Mutating an antibody Fv against a bacterial MmcQ/YjbR family protein

A phenylalanine on a target loop, ringed by heavy-chain side chains, was the most distinctive residue of this site on a bacterial MmcQ/YjbR family DNA-binding protein. All structures and binding outcomes described here were predicted by computation, and none was measured in an experiment.

Target sequence: MADADMLRSLALSLEGASEAPHFDRAAFKVRRIFATLAADGLTANFKFAPDEQQFKCEMLPHAFSPVQNAWGRQGWTTAVLSELEEADLRDALETAWRHALPGRRRT

Starting Fv: VH: QVQLQQSGPRLVRPSQTLSLTCAISGDSVSNDSYAWNWIRQSPSRGLEWLGYTRYDSRWKNDYAVSVKSRITVNPDTSRNQFTLQLNSVTPEDTALYYCARLPFERYFDYWGQGTLVTVSS VL: QSALTQPASVSGSPGQSITISCTGTSSDVGNLHFVSWYQQHPDKAPKVLLYYDDERISGVSSRFSGSKSGNTASLTISGLQAEDQADYHCSSVTDKSPLVFGGGTKLTVL

In silico complex, binder last:
Amino acid sequence: MADADMLRSLALSLEGASEAPHFDRAAFKVRRIFATLAADGLTANFKFAPDEQQFKCEMLPHAFSPVQNAWGRQGWTTAVLSELEEADLRDALETAWRHALPGRRRT
Amino acid sequence: QVQLQQSGPRLVRPSQTLSLTCAISGDSVSNDSYAWNWIRQSPSRGLEWLGYTRYDSRWKNDYAVSVKSRITVNPDTSRNQFTLQLNSVTPEDTALYYCARLPFERYFDYWGQGTLVTVSS
Amino acid sequence: QSALTQPASVSGSPGQSITISCTGTSSDVGNLHFVSWYQQHPDKAPKVLLYYDDERISGVSSRFSGSKSGNTASLTISGLQAEDQADYHCSSVTDKSPLVFGGGTKLTVL
């Protein structure tokens, strides 16, 4: 099962990824932020394209849910880390990271 | 359209508390997508970020080290505004004070009109 | 003293390009994150031009561009115009402070 240390390790292994402070969260970015980690280490947020968000929330509804504000409608998605296997966390991070790569238009 | 309207006294005596208000229209102070900030500007120091209030499951604050012991930023949800209190002011606190909204992207997108506060006997 | 150092002034002629630097030392600030640039005309509030180091705000001319290398961020203005005469400020999240501004740069267009 996933945890904060696993998330940080996997996020920083992605090409060009770095960590920055973002309010009371840790943010992971390749220019744009693709994921954040809550201060308590129990949840993380990922930026997905809307169809990717829908898919993850439908396939793993116990782990993923949209952020409940305008950011959720733009693809920001909360995961409960203890409900994710490592493979699911790795896939979520890679999906969000790929969405944030240079050359993609902002929406 | 979001607008930030500032109010408060323009003259404060040394050792008193500087209090300013920023009223919000077109958005809510409790909108958890934004932080609500105070920034000041003086000829000698330029722009200086002072602190914010932000709703994120609960009200959270962060303050610049230089003023941390003297500053409070408070939301007022009933009036849809937020306030700055800066205690024990000196003439070095004389500045043009701004309120500003900070989205996720970490740039100040809306600013108040500015309030020049003079701290003098 | 600002945590981020900018030149106090720069100047250029119409049509030229100029660059304004914004530098933080690692001992004072650690690393710079999410650098933004603001333009400020006299008696006006600052207006954001760029964020995330080099992302342009919608509606800002492509004559404005940003970059960051190490702990130095740069704003470049190409094809200078008279209305570009203003003060320019950088801001950053840093490892040691939630938000800092540079000291500001006065751009004169001659």
């Amino acid at each position: 099962m996933a945890d904060a240390d696993m998330l940080r390790s996997l996020a920083l292994s992605l090409e060009g990824a770095s960590e920055a402070p973002h309010f009371d969260r840790a943010a992971f970015k390749v220019r744009r932020i693709f994921a954040t980690l809550a201060a308590d280490g129990l949840t993380a947020n990922f930026k997905f394209a809307p169809d990717e968000q829908q898919f993850k929330c439908e396939m793993l509804p116990h782990a993923f849910s949209p952020v409940q504000n305008a950011w959720g409608r733009q693809g920001w998605t909360t995961a409960v880390l203890s409900e994710l296997e490592e493979a699911d966390l790795r896939d979520a991070l890679e999906t969000a990271w790929r969405h944030a790569l240079p050359g993609r238009r902002r929406t | 359209q979001v607008q930030l309207q500032q109010s408060g006294p323009r003259l404060v005596r040394p050792s008193q508390t500087l209090s300013l208000t920023c009223a919000i229209s077109g958005d809510s102070v409790s909108n958890d997508s934004y932080a609500w900030n105070w920034i000041r500007q003086s000829p000698s120091r330029g722009l200086e970020w002072l602190g914010y209030t932000r709703y994120d499951s609960r009200w959270k604050n962060d303050y610049a080290v230089s003023v941390k012991s003297r500053i409070t930023v408070n939301p007022d949800t009933s009036r849809n505004q937020f306030t700055l209190q800066l205690n024990s002011v000196t003439p070095e606190d004389t500045a043009l004070y701004y309120c500003a909204r900070l989205p996720f992207e970490r740039y100040f997108d809306y600013w108040g009109q500015g309030t020049l506060v003079t701290v003098s006997s | 003293q600002s945590a981020l150092t900018q030149p106090a002034s720069v100047s250029g002629s119409p049509g030229q390009s100029i660059t304004i630097s914004c530098t933080g030392t690692s001992s004072d600030v650690g690393n710079l994150h999410f650098v933004s640039w603001y333009q400020q005309h006299p008696d006006k509030a600052p207006k954001v031009l760029l964020y995330y180091d080099d992302e342009r705000i919608s509606g800002v001319s492509s004559r404005f561009s940003g970059s960051k290398s190490g702990n130095t961020a740069s704003l470049t203005i190409s094809g200078l115009q008279a209305e570009d005469q203003a003060d320019y400020h950088c801001s950053s999240v840093t490892d040691k402070s939630p938000l800092v501004f540079g000291g500001g740069t006065k751009l004169t267009v001659l």

Residues are numbered sequentially along each chain, without an antibody numbering scheme. The heavy chain met that phenylalanine, Phe23, along with target His22, Asp24, Ile33, Asn69, Trp71 and Trp76. The light chain covered target Ala20, Pro21 and Ile33 and the basic residues Lys29, Arg31 and Arg32. Each mutant was built on and compared with the baseline, meaning the best design up to that point.

1. In the light-chain H33Y mutant, the binder's predicted hold on the target was weaker, and the baseline stood. In CDR-L1, His33 had rested against target Ala20, Pro21 and Lys29, whereas tyrosine missed Lys29. Light-chain Asp54 also lost its packing against target Arg31. These losses may have outweighed the relief of a like-charge approach between light-chain Lys68 and target Lys29.

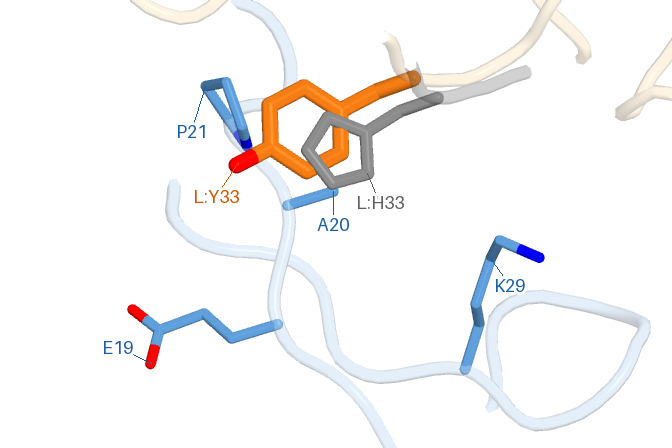
Light-chain H33Y, with the old side chain in gray, the new one in orange, and target Glu19, Ala20, Pro21 and Lys29 in blue. Dashes in these pictures mark polar contacts in a single prediction; the description keeps to bonds found in a majority of the models.

2. Against the baseline, light-chain F34P was predicted to leave the Fv a far poorer binder, and it was discarded. Phe34 of CDR-L1 had lain against target Ala20, Lys29 and Ile33. The mutant could not be placed reliably, so its contacts were unknown, but proline removes the aromatic ring and may also have distorted the loop.

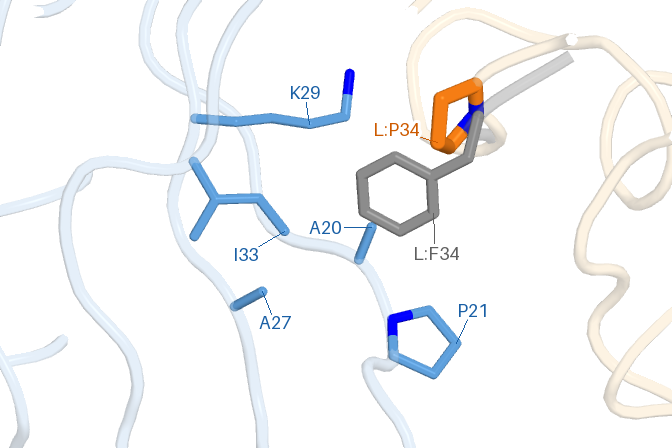
Light-chain F34P with target Ala20, Pro21, Lys29 and Ile33.

3. Following heavy-chain R54L, the Fv was expected to bind less tightly, so arginine stayed. Both side chains touched target Phe23 from CDR-H2, and the contacts alone did not explain the loss. One possibility was a cation–π attraction between arginine and the ring, which leucine cannot supply.

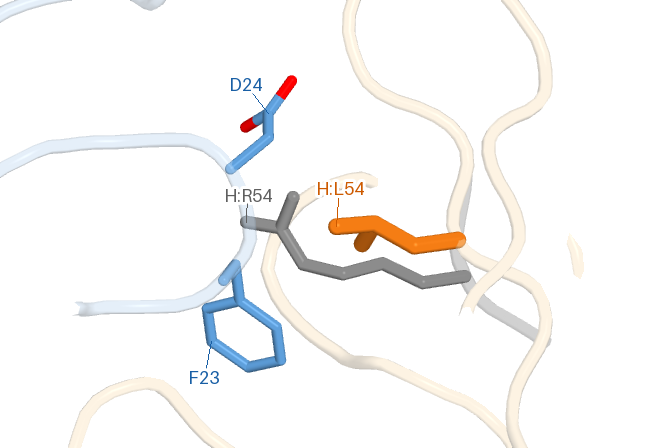
Heavy-chain R54L beside target Phe23 and Asp24.

4. In the light-chain E55F mutant, predicted recognition of the target improved, and this became the baseline. Glu55 of CDR-L2 had formed a salt bridge with target Arg32. Phenylalanine instead lay against both Arg31 and Arg32, while light-chain Asp54 gave up its packing on Arg31. Exposed salt bridges compete with water, so a ring covering the arginines' flat tips and aliphatic stems may have been worth more.

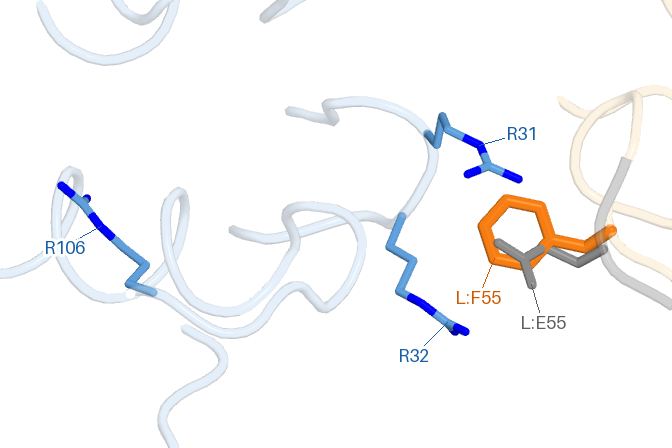
Light-chain E55F with target Arg31, Arg32 and Arg106.

5. In the heavy-chain F104M mutant, the modelled hold on the target was weaker, and the mutation was dropped. Phe104 of CDR-H3 had spanned target His22, Ile33, Trp71 and Trp76. Methionine reached only the tryptophans, suggesting that a slender, flexible chain filled this space less well than a ring.

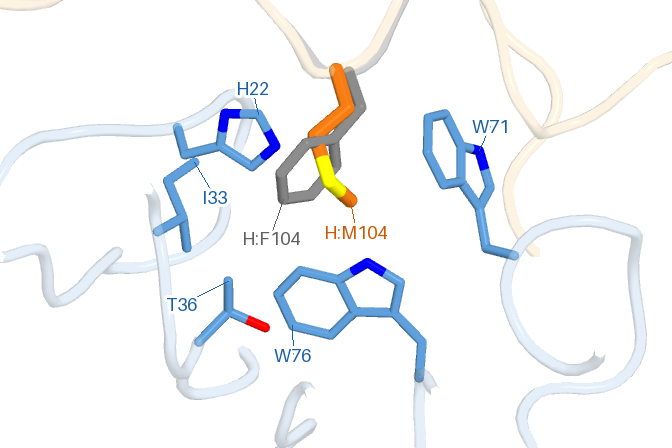
Heavy-chain F104M among target His22, Ile33, Trp71 and Trp76.

6. Compared with the baseline, light-chain H33R was predicted to give a much poorer binder and was rejected. Histidine, which in this baseline touched target Ala20 and Pro21, gave way to an arginine touching Ala20 alone, although light-chain Val93 gained contact with Pro21. Losing a ring beside the proline and adding positive charge near target Lys29 could both have contributed.

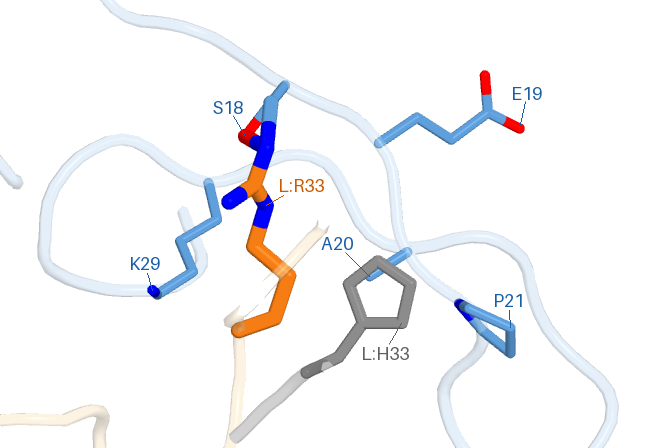
Light-chain H33R near target Glu19, Ala20, Pro21 and Lys29.

7. After heavy-chain R54M, the Fv was expected to bind less tightly, and the baseline was retained. Methionine, like leucine, preserved the contact that arginine made with target Phe23. Its length and flexibility did not suffice, which again hinted that the charged group mattered.

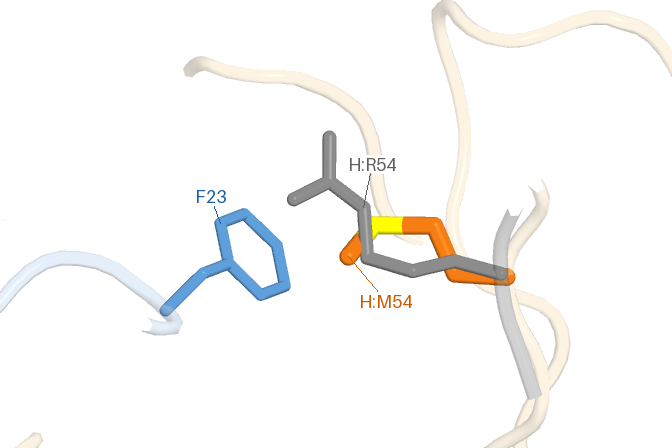
Heavy-chain R54M beside target Phe23.

8. In the heavy-chain D32Y + light-chain T94S mutant, computed recognition was poorer than in the baseline, and neither mutation was kept. In CDR-H1, Asp32 had touched and hydrogen-bonded to target Asn69; tyrosine lost that bond while spreading over Val67, Asn69 and Trp71. In CDR-L3, threonine and serine alike only grazed target Pro21, and neighbouring Val93 gained contact with it. The lost hydrogen bond was a plausible cost, but neither mutation was tested alone.

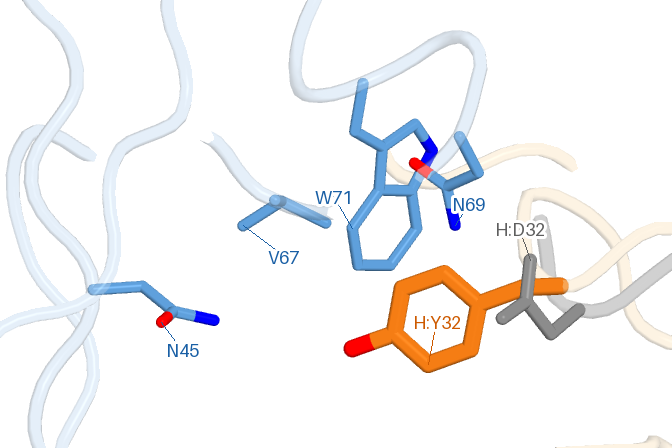
Heavy-chain D32Y with target Val67, Asn69 and Trp71.

9. In the heavy-chain F104Y mutant, the predicted grip on the target was weaker, so phenylalanine remained. Tyrosine kept the same partners, target His22, Ile33, Trp71 and Trp76, leaving no lost contact to account for the result. Its hydroxyl may have been costly to accommodate in largely nonpolar surroundings.

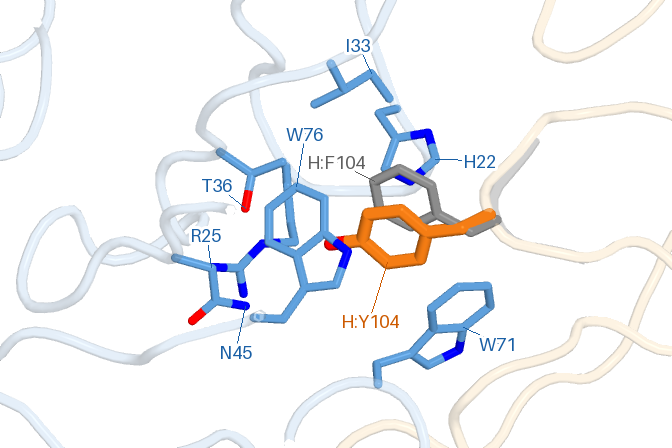
Heavy-chain F104Y among target His22, Ile33, Trp71 and Trp76.

10. Against the baseline, heavy-chain R54E was predicted to make a far poorer binder and was set aside. Glutamate still touched target Phe23. Neutral replacements had hurt and a negative one hurt more, consistent with a preference for positive charge beside the electron-rich ring and the acidic target Asp24.

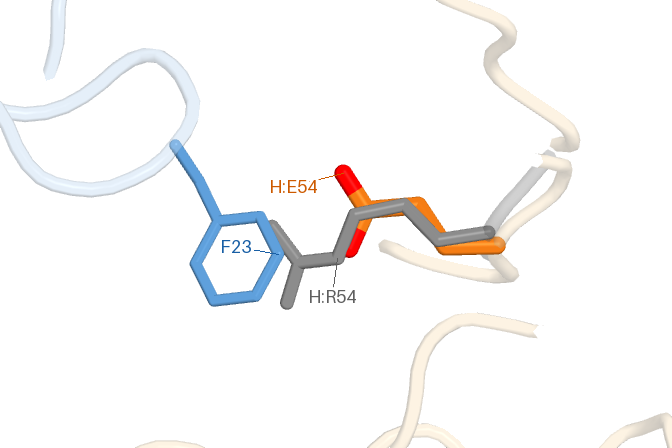
Heavy-chain R54E beside target Phe23.

11. Following heavy-chain S33I + light-chain H33Y, the Fv was expected to bind more tightly, and both mutations entered the baseline. Ser33 of CDR-H1 had touched and hydrogen-bonded to target Trp71; isoleucine exchanged that bond for broader packing across Asn69, Ala70 and Trp71. Light-chain Tyr33 kept histidine's contacts with target Ala20 and Pro21. The added nonpolar packing was a plausible explanation, but S33I was never tried alone, and H33Y had been tried alone only on an earlier baseline, so the gain belonged to the pair.

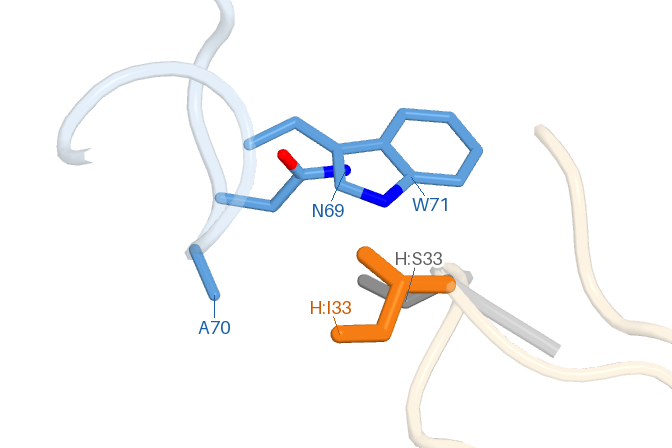
Heavy-chain S33I with target Asn69, Ala70 and Trp71.

12. In the heavy-chain D56K + light-chain Y33L mutant, predicted recognition was far poorer, and the baseline stood. Asp56 of CDR-H2 had sat close to the like charge of target Asp24, and light-chain Tyr33 against target Ala20 and Pro21. Lysine could in principle have relieved the repulsion, but the mutant yielded no trustworthy bound structure, and neither mutation could be singled out.

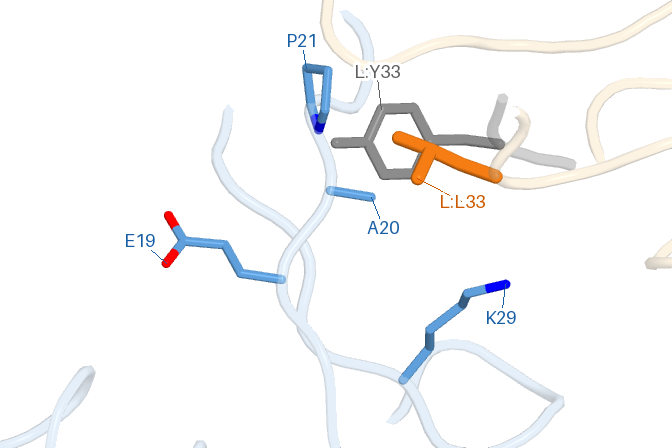
Light-chain Y33L near target Glu19, Ala20, Pro21 and Lys29.

13. In the light-chain F55E mutant, the computed hold on the target was much weaker, and Phe55 was kept. The restored glutamate formed salt bridges with target Arg31 and Arg32, but packed only against Arg31, whereas the ring had covered both. As in mutant 4, covering these arginines seemed to matter more than pairing their charges.

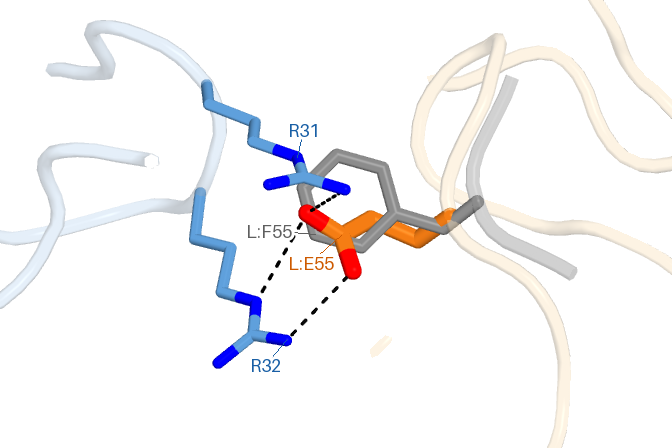
Light-chain F55E beside target Arg31 and Arg32.

14. Relative to the baseline, heavy-chain R106L was predicted to make a better binder, and it was carried forward. Leucine in CDR-H3 retained arginine's contacts with target His22 and Phe23, and heavy-chain Phe104 gained a backbone hydrogen bond to His22. A compact, uncharged side chain may have let the loop settle while avoiding the cost of partly burying a charge.

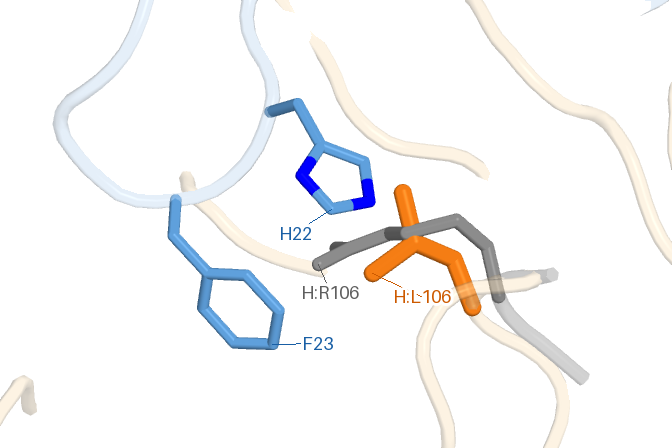
Heavy-chain R106L beside target His22 and Phe23.

15. Following heavy-chain I33V + A35F, the Fv was expected to bind less tightly, and both CDR-H1 mutations were dropped. Valine kept isoleucine's contacts with target Asn69, Ala70 and Trp71, and Phe35, like alanine, touched target Phe23. However, Phe23 lost heavy-chain Arg54 and met light-chain Pro98, while heavy-chain Asp56 no longer lay close to target Asp24. The larger ring may have displaced the target loop, although a cost from the smaller valine could not be excluded.

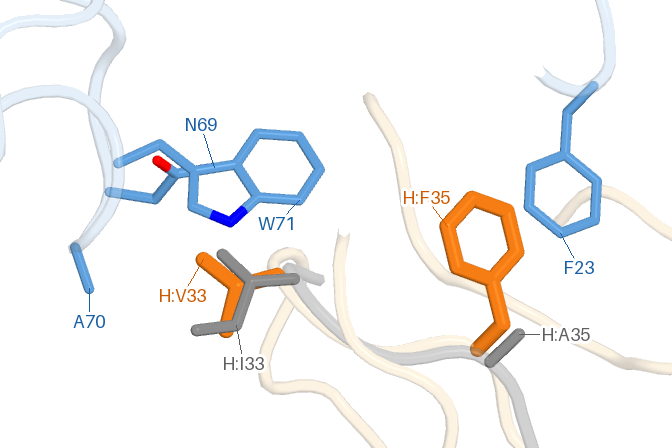
Heavy-chain I33V + A35F with target Phe23, Asn69, Ala70 and Trp71.

16. In the heavy-chain Y52F mutant, modelled recognition was about equal to that of the baseline, which was left in place. Either ring in CDR-H2 rested against target Phe23, so the tyrosine hydroxyl appeared to contribute little.

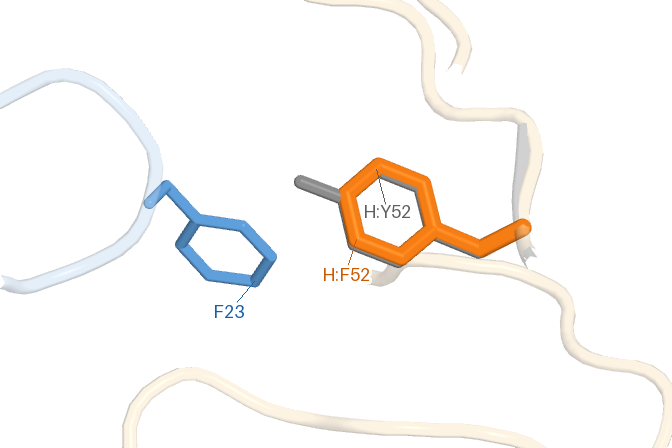
Heavy-chain Y52F beside target Phe23.

17. In the heavy-chain F104N mutant, the predicted hold on the target was far weaker, and the mutation was rejected. Asparagine kept the packing and backbone hydrogen bond with target His22 but lost Ile33, Trp71 and Trp76. Light-chain Phe34 gained contact with His22, apparently too little to offset leaving that hydrophobic surface to a small polar residue.

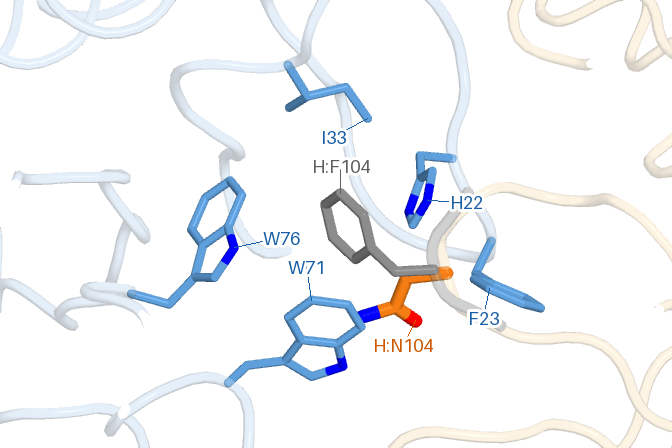
Heavy-chain F104N among target His22, Ile33, Trp71 and Trp76.

18. Against the baseline, light-chain F55Q was predicted to leave a poorer binder and was not adopted. Phenylalanine had covered target Arg31 and Arg32, whereas glutamine merely brushed Arg31. Light-chain Tyr52 picked up a contact with target Ile33, which seemingly did not make up for the missing ring.

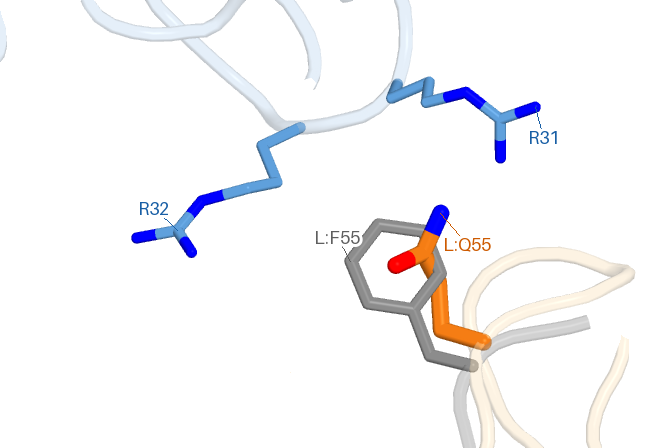
Light-chain F55Q beside target Arg31 and Arg32.

The best design overall was mutant 14, carrying heavy-chain S33I + R106L and light-chain H33Y + E55F. It was predicted to bind far better than the starting Fv, and its interface was modelled with confidence.

Final Fv: VH: QVQLQQSGPRLVRPSQTLSLTCAISGDSVSNDIYAWNWIRQSPSRGLEWLGYTRYDSRWKNDYAVSVKSRITVNPDTSRNQFTLQLNSVTPEDTALYYCARLPFELYFDYWGQGTLVTVSS VL: QSALTQPASVSGSPGQSITISCTGTSSDVGNLYFVSWYQQHPDKAPKVLLYYDDFRISGVSSRFSGSKSGNTASLTISGLQAEDQADYHCSSVTDKSPLVFGGGTKLTVL

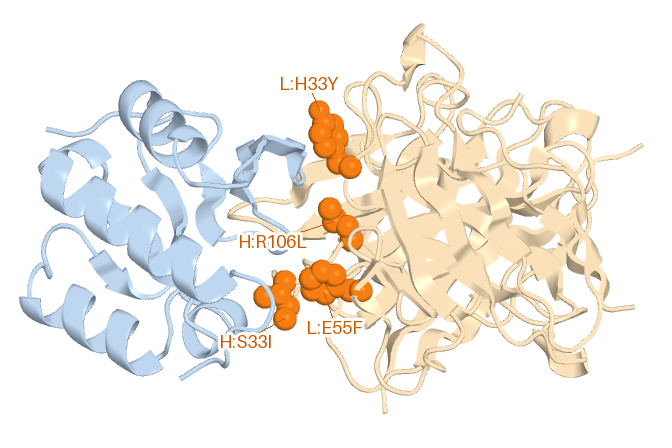
The whole final complex, with the target in pale blue, the binder in pale orange and the side chains that differ from the start as orange spheres.

For this target, the predictions favored an interface carried by aromatic and nonpolar packing. Phenylalanine did best at heavy-chain 104, between target His22, Ile33, Trp71 and Trp76, and at light-chain 55, over target Arg31 and Arg32. Light-chain Phe34 was worth keeping, as was a ring at light-chain 33 beside target Ala20 and Pro21. Around target Phe23, the favored heavy chain offered a positive arginine at 54, a leucine at 106 and an aromatic ring, with or without a hydroxyl, at 52. Heavy-chain Asp32, Ile33 and the small Ala35 were supported only by paired mutations.

The predictions argued against flexible or polar replacements at heavy-chain 104, neutral and especially acidic ones at heavy-chain 54, arginine at light-chain 33, and proline at light-chain 34. They also disfavored glutamine and glutamate at light-chain 55, where an aromatic ring against the target's arginines fared better than an opposite charge.